Researcher: How does a minibinder grip a surface where oily side chains lie among charged ones? It has to cover the former without leaving buried charges unpaired. The target is an immunity protein 63 domain-containing protein from Mycobacteriaceae.

Target sequence: MGPVLSQHGFAPDGATGDIEFGDLPAWSVFYRREDCKLQVCWSAREGGIDFLLASVDAPNEFGLLNKSKKWQFLLLLSDFDDGLSTPALDAAADVWWQWRRALFEAHFPAAHAALLAHE

Starting binder: GRRPYRARFLEDFHQIVQYLKYVLKEFARFLRAQGQTDEAEFVKKILKDLEEVDEDTDLRAFLKERFDGRMLRRFRSSRIDFLYDIIDER

Modeller: The structures and binding effects are all computed, not measured, and may be mistaken.

Researcher: What happens with binder Gln15 to Asn, Ala33 to Ser and Asp81 to Pro?

Modeller: Predicted binding is improved, and this mutant becomes the parent sequence. Asn15 keeps glutamine's hydrogen bond to the target's Leu65 backbone and adds bonds to neighbouring Asn66. Ser33 bonds to the backbone of target Thr86, and Pro81 rests against target Glu46, which aspartate might have repelled. No single substitution can take the credit.

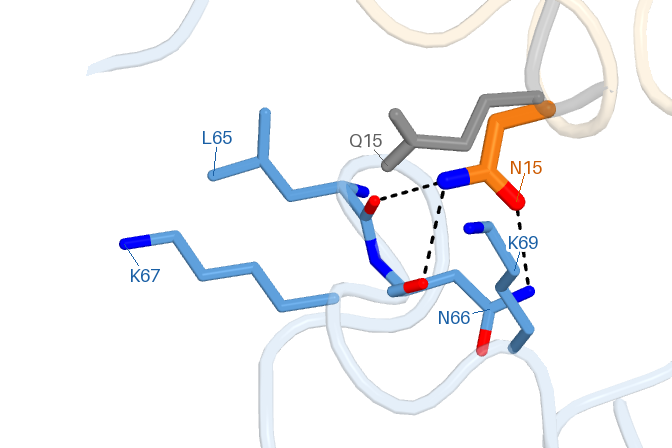
Gln15 to Asn beside Leu65, Asn66 and Lys69, with the old side chain gray, the new one orange and target residues blue. Only one of the repeated predictions is pictured each time, with dashes for its possible hydrogen bonds; only those that persist from model to model count as bonds in the text.

Researcher: And Tyr5 to Asp with Asp12 to Phe?

Modeller: The pair falls far behind in the prediction. Loop residue Asp12 gives up a salt bridge to target Lys69, while phenylalanine only grazes target Leu65. That trade is the likelier cause, since position 5 has no lasting contact either way.

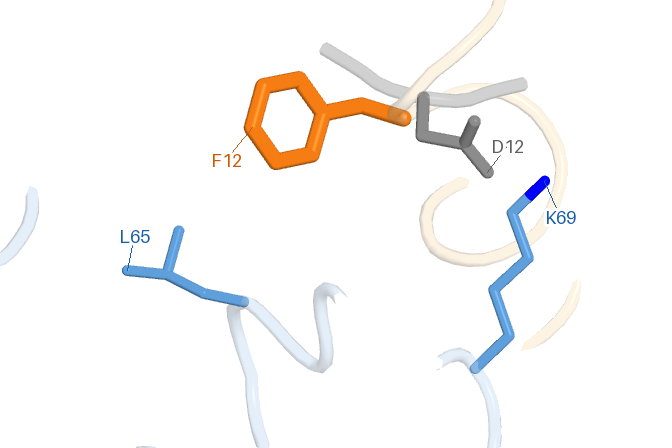
Asp12 to Phe near target Leu65 and Lys69.

Researcher: What about Tyr19 to Lys, Arg29 to Lys and Asp85 to Met?

Modeller: Predicted binding is greatly reduced. In the first helix, Lys19 pairs with target Glu46 and Asp50 but loses tyrosine's contact with Leu64. Lys29 retains only the salt bridge to target Asp82, and Met85 forfeits the one to target Arg45. Any of these losses could matter.

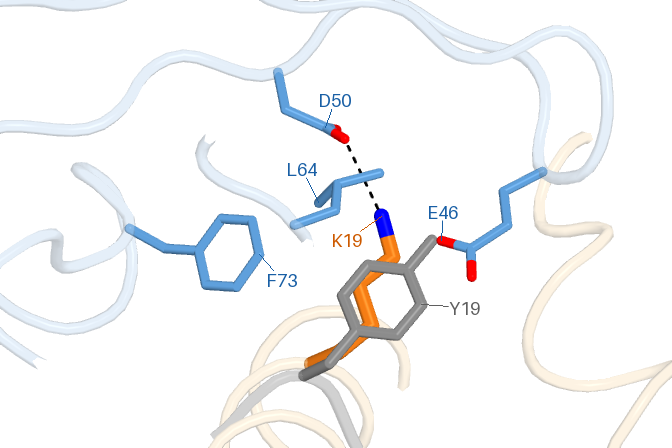
Tyr19 to Lys among target Glu46, Asp50, Leu64 and Phe73.

Researcher: Phe9 to Leu with Glu26 to Tyr?

Modeller: Predicted binding is essentially unchanged, so the parent sequence stays. Leu9, like phenylalanine, meets target Phe21 and Arg45. Tyr26 exchanges a salt bridge to target Arg100 for contact with Thr86 and Trp99, perhaps an even trade.

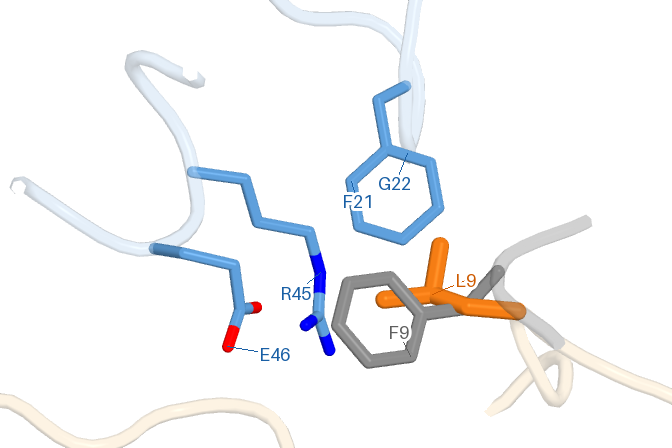
Phe9 to Leu beside target Phe21 and Arg45.

Researcher: How do Asn15 to Asp, Lys21 to Asn and Glu26 to Ile fare?

Modeller: They are predicted to weaken binding. Asp15 pairs with target Lys69 but abandons the hydrogen bonds to Leu65 and Asn66, plausibly because it lacks asparagine's amide donor. Asn21 slips away from target Leu76, and Ile26 loses the salt bridge while scarcely reaching target Leu75.

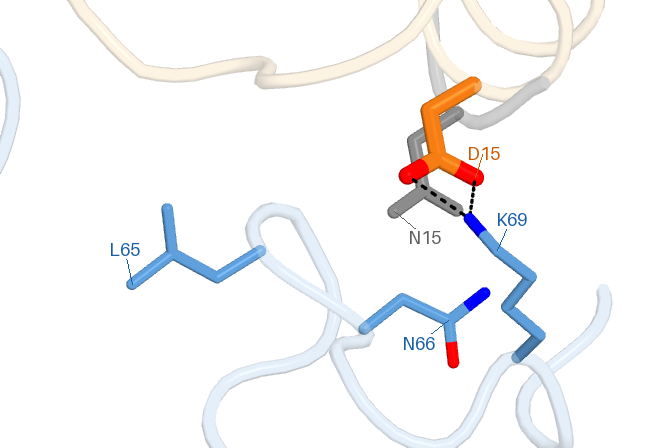
Asn15 to Asp near target Leu65, Asn66 and Lys69.

Researcher: Gln18 to Phe together with Ser77 to Leu?

Modeller: This mutant comes out behind in the prediction. Phe18 contacts target Gln72, Phe73 and Leu76 but cannot make glutamine's hydrogen bond to the Trp71 backbone. Binder Asn15 also loses its bonds to target Asn66, while position 77 stays peripheral. Extra nonpolar contact apparently fails to repay the polar losses.

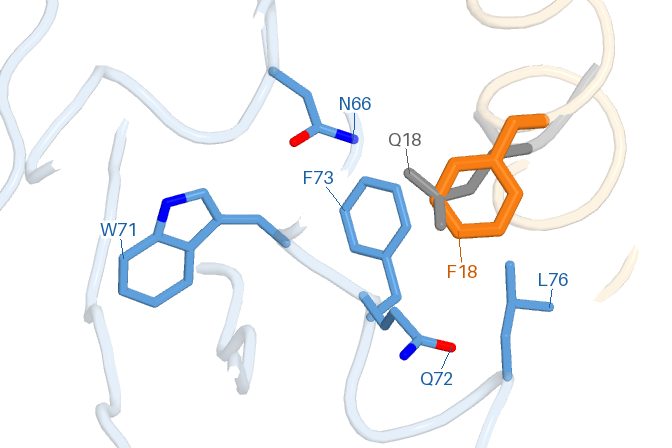
Gln18 to Phe beside target Trp71, Gln72, Phe73 and Leu76.

Researcher: What does Phe30 to Arg do alone?

Modeller: It makes no clear difference to predicted binding and is not kept. Both side chains lie against target Leu89, so arginine's hydrocarbon stem may stand in for the ring.

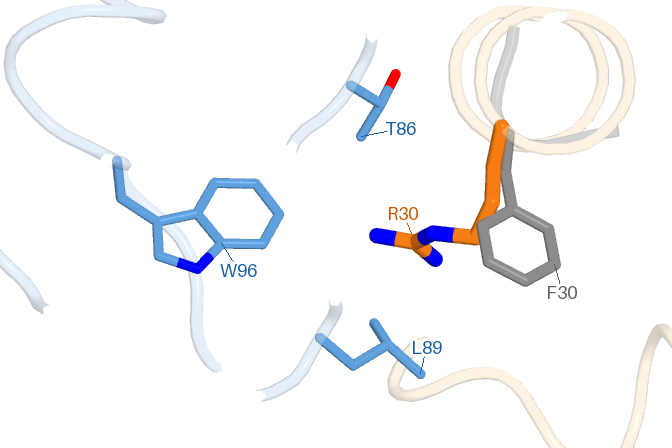
Phe30 to Arg near target Thr86 and Leu89.

Researcher: And Phe9 to Ile with Phe82 to His?

Modeller: The prediction is about level, and neither is retained. Ile9 still covers target Phe21 and Arg45, adding Gly22, which suggests an aromatic ring is unnecessary here. Both residues at 82 merely brush target Arg45 and Glu46.

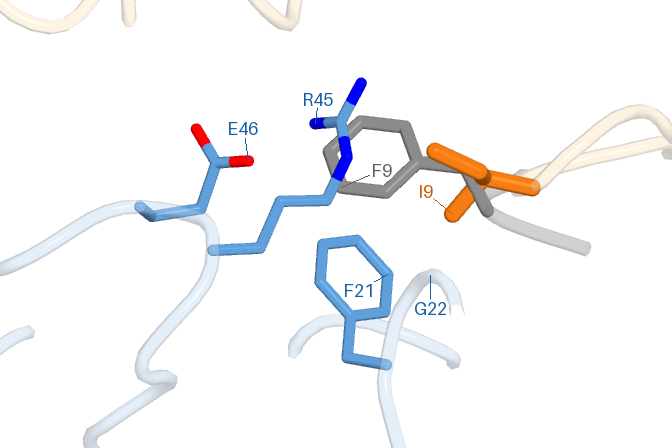
Phe9 to Ile beside target Phe21, Gly22 and Arg45.

Researcher: What about Phe9 to Leu with Glu26 to Met?

Modeller: These are predicted to strengthen binding, and both enter the parent sequence. Leu9 preserves phenylalanine's contacts. Met26 drops the salt bridge to target Arg100 and settles against Leu75 and Trp99. Since Leu9 with Tyr26 brought no gain, methionine makes the difference between those mutants, perhaps because its flexible chain fits this oily patch.

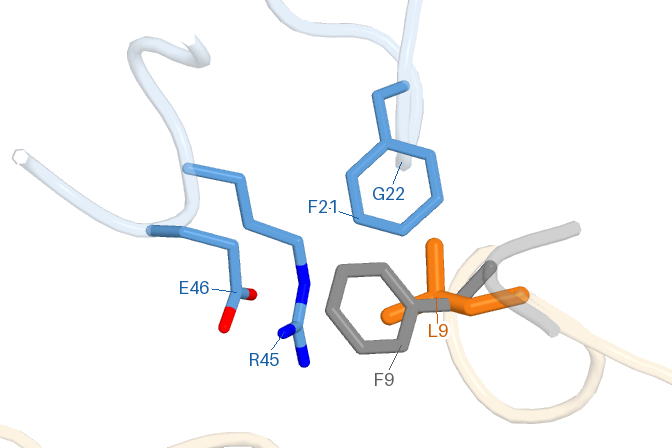
Phe9 to Leu near target Phe21, Gly22 and Arg45.

Researcher: Tyr19 to Lys with Tyr22 to Trp?

Modeller: Predicted binding is sharply reduced. Lys19 pairs with target Glu46 but again misses Leu64. Trp22, a helical turn along, keeps tyrosine's hydrogen bond to target Asp50 yet loses Leu76. Both Lys19 mutants fare badly, suggesting that charge is a poor replacement for the ring, though neither isolates it.

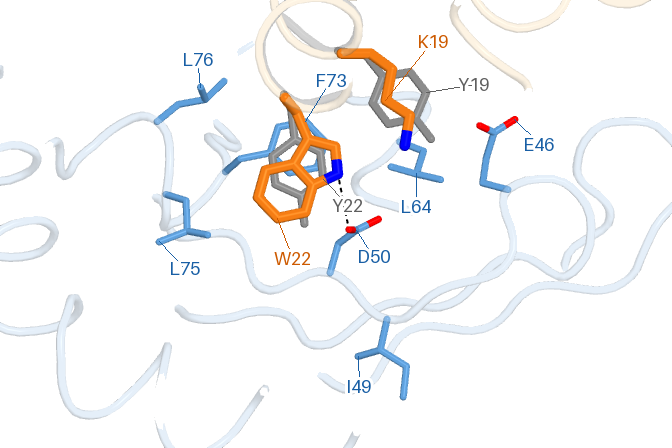
Tyr19 to Lys and Tyr22 to Trp among target Glu46, Asp50, Leu64, Phe73 and Leu76.

Researcher: How about Asp12 to Trp and Gln18 to Val?

Modeller: They come out far behind in the prediction. Trp12 touches target Leu65 and Lys67 at the expense of the Lys69 salt bridge. Val18 still meets target Phe73 but cannot bond to the Trp71 backbone. Both losses echo earlier mutants, hinting that these positions need polar groups.

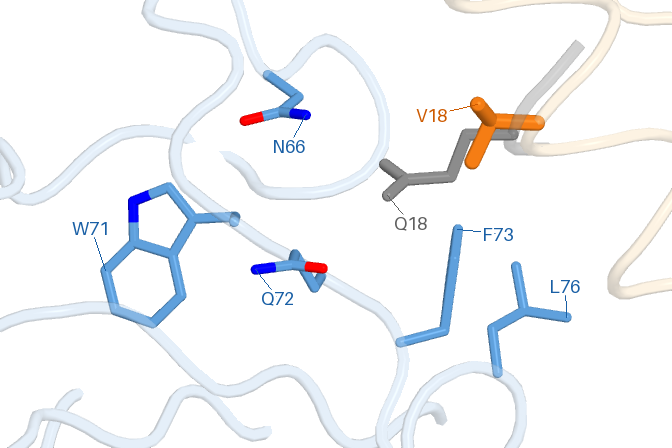
Gln18 to Val near target Trp71 and Phe73.

Researcher: Lys25 to Ile by itself?

Modeller: Predicted binding hardly moves, so lysine stays. Isoleucine keeps contact with target Leu75 but loses the hydrogen bonds to the Leu75 and Ser78 backbones and the salt bridge to Asp79. Those links may be worth little, or be offset by new contacts from binder Gln18 and Phe82.

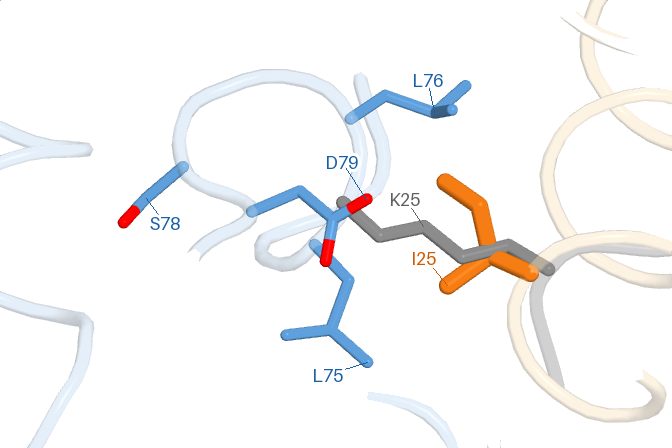
Lys25 to Ile beside target Leu75, Ser78 and Asp79.

Researcher: What follows from Leu9 to Phe with Tyr22 to Ala?

Modeller: They are predicted to weaken binding greatly. Tyr22 bonds to target Asp50 and lies against Phe73, Leu75 and Leu76, whereas alanine reaches only Phe73. Phe9 keeps leucine's contacts and was tolerated before, so the shortened side chain is the probable cause.

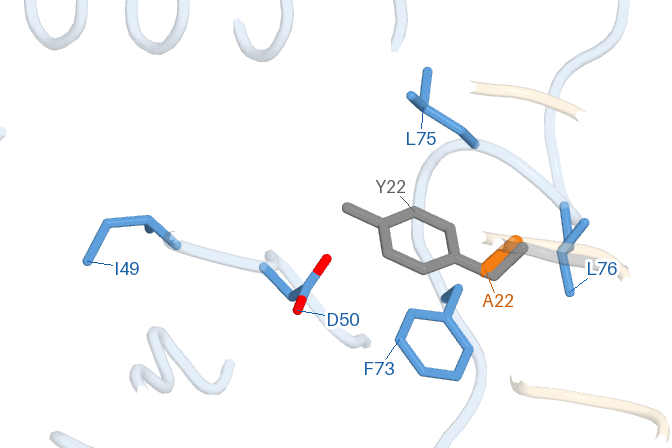
Tyr22 to Ala among target Asp50, Phe73, Leu75 and Leu76.

Researcher: And Tyr22 to Met with Phe82 to Tyr?

Modeller: Predicted binding is reduced. Met22 preserves the nonpolar contacts with target Phe73, Leu75 and Leu76 but offers Asp50 no hydrogen bond. With position 82 still marginal, this suggests that tyrosine's hydroxyl matters alongside its bulk.

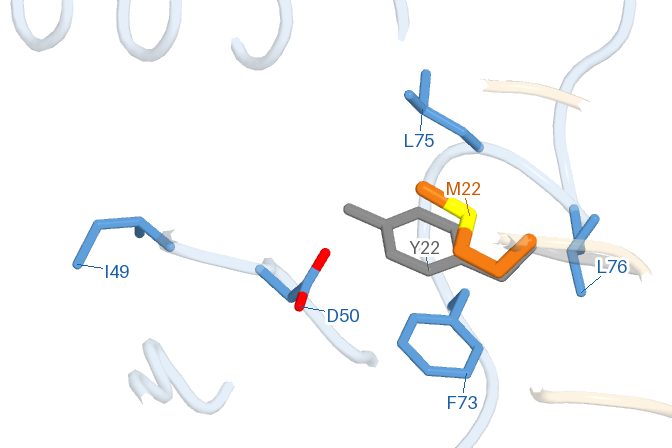
Tyr22 to Met near target Asp50, Phe73, Leu75 and Leu76.

Researcher: Tyr5 to Glu, Tyr22 to His and Arg29 to Ile?

Modeller: This mutant trails far behind in the prediction. His22 bonds to target Asp50 but loses Leu75, Ile29 gives up the salt bridge to target Asp82, and Glu5 lacks tyrosine's contact with target Asp23. The binder also shifts position, making blame hard to assign.

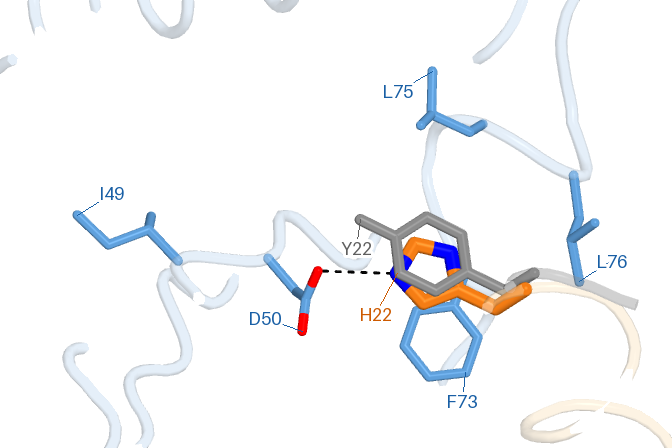
Tyr22 to His beside target Asp50, Phe73, Leu75 and Leu76.

Researcher: What does Phe30 to Arg do in the present parent sequence?

Modeller: Here predicted binding is improved, and arginine is carried forward. It keeps the ring's contact with target Leu89 and also reaches Thr86. The substitution was neutral before Leu9 and Met26 arrived, so its value may depend on its surroundings, perhaps Met26 a turn away.

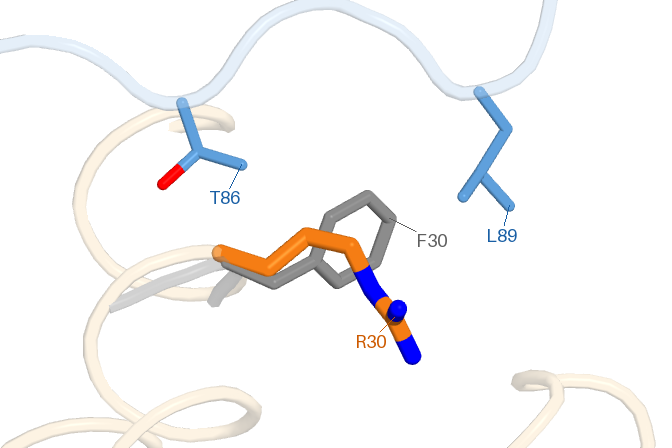
Phe30 to Arg beside target Thr86 and Leu89.

Researcher: And Arg6 to Tyr with Phe82 to Met?

Modeller: The pair is predicted to weaken binding. Position 6 has no lasting target contact, and 82 remains marginal, so their own contacts do not explain it. Elsewhere, binder Leu10 loses target Leu65 and binder Arg79 loses target Leu89.

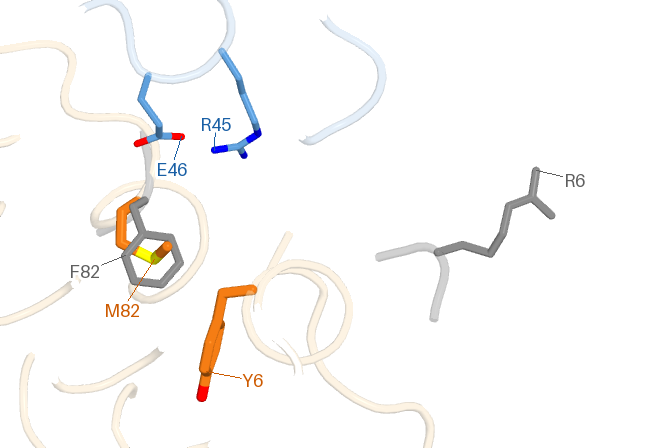
Arg6 to Tyr and Phe82 to Met, with target Arg45 and Glu46.

Researcher: Which design is best overall, and what does this target want?

Modeller: The best carries Leu9, Asn15, Met26, Arg30, Ser33 and Pro81. It is far ahead of the start in the prediction, with a confidently modelled interface.

Final binder: GRRPYRARLLEDFHNIVQYLKYVLKMFARRLRSQGQTDEAEFVKKILKDLEEVDEDTDLRAFLKERFDGRMLRRFRSSRIPFLYDIIDER

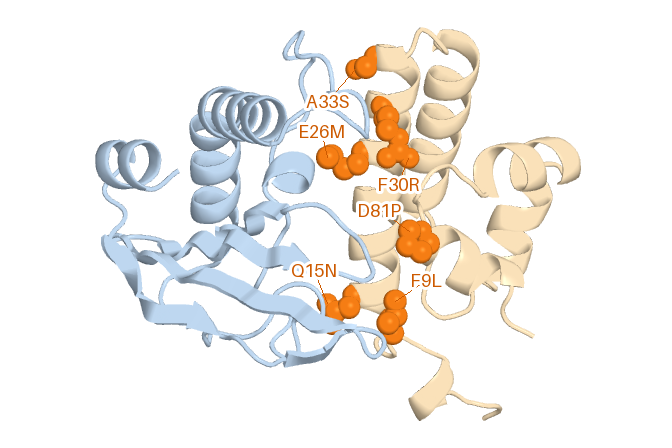
The final complex, with the target pale blue, the binder pale orange and side chains that differ from the start as orange spheres.

Modeller: The predictions favor a first helix that combines nonpolar cover with well-placed hydrogen bonds. Binder Tyr19 and Tyr22 appear central, their rings meeting the target's Leu64, Phe73, Leu75 and Leu76 while their hydroxyls serve its Glu46 and Asp50. Amides at 15 and 18 suit the target's loop backbone, Asp12 suits its Lys69, and Met26 fits against its Leu75 and Trp99. Arg30 helps in that setting, while position 9 accepts several hydrophobic side chains and 25 tolerates isoleucine.

They disfavor replacing either tyrosine or swapping the polar groups at 12 and 18 for hydrophobic ones. Mutants losing the salt bridges from Arg29 to target Asp82 or Asp85 to target Arg45 also fall behind. These warnings all come from combined substitutions, so each individual assignment remains an inference.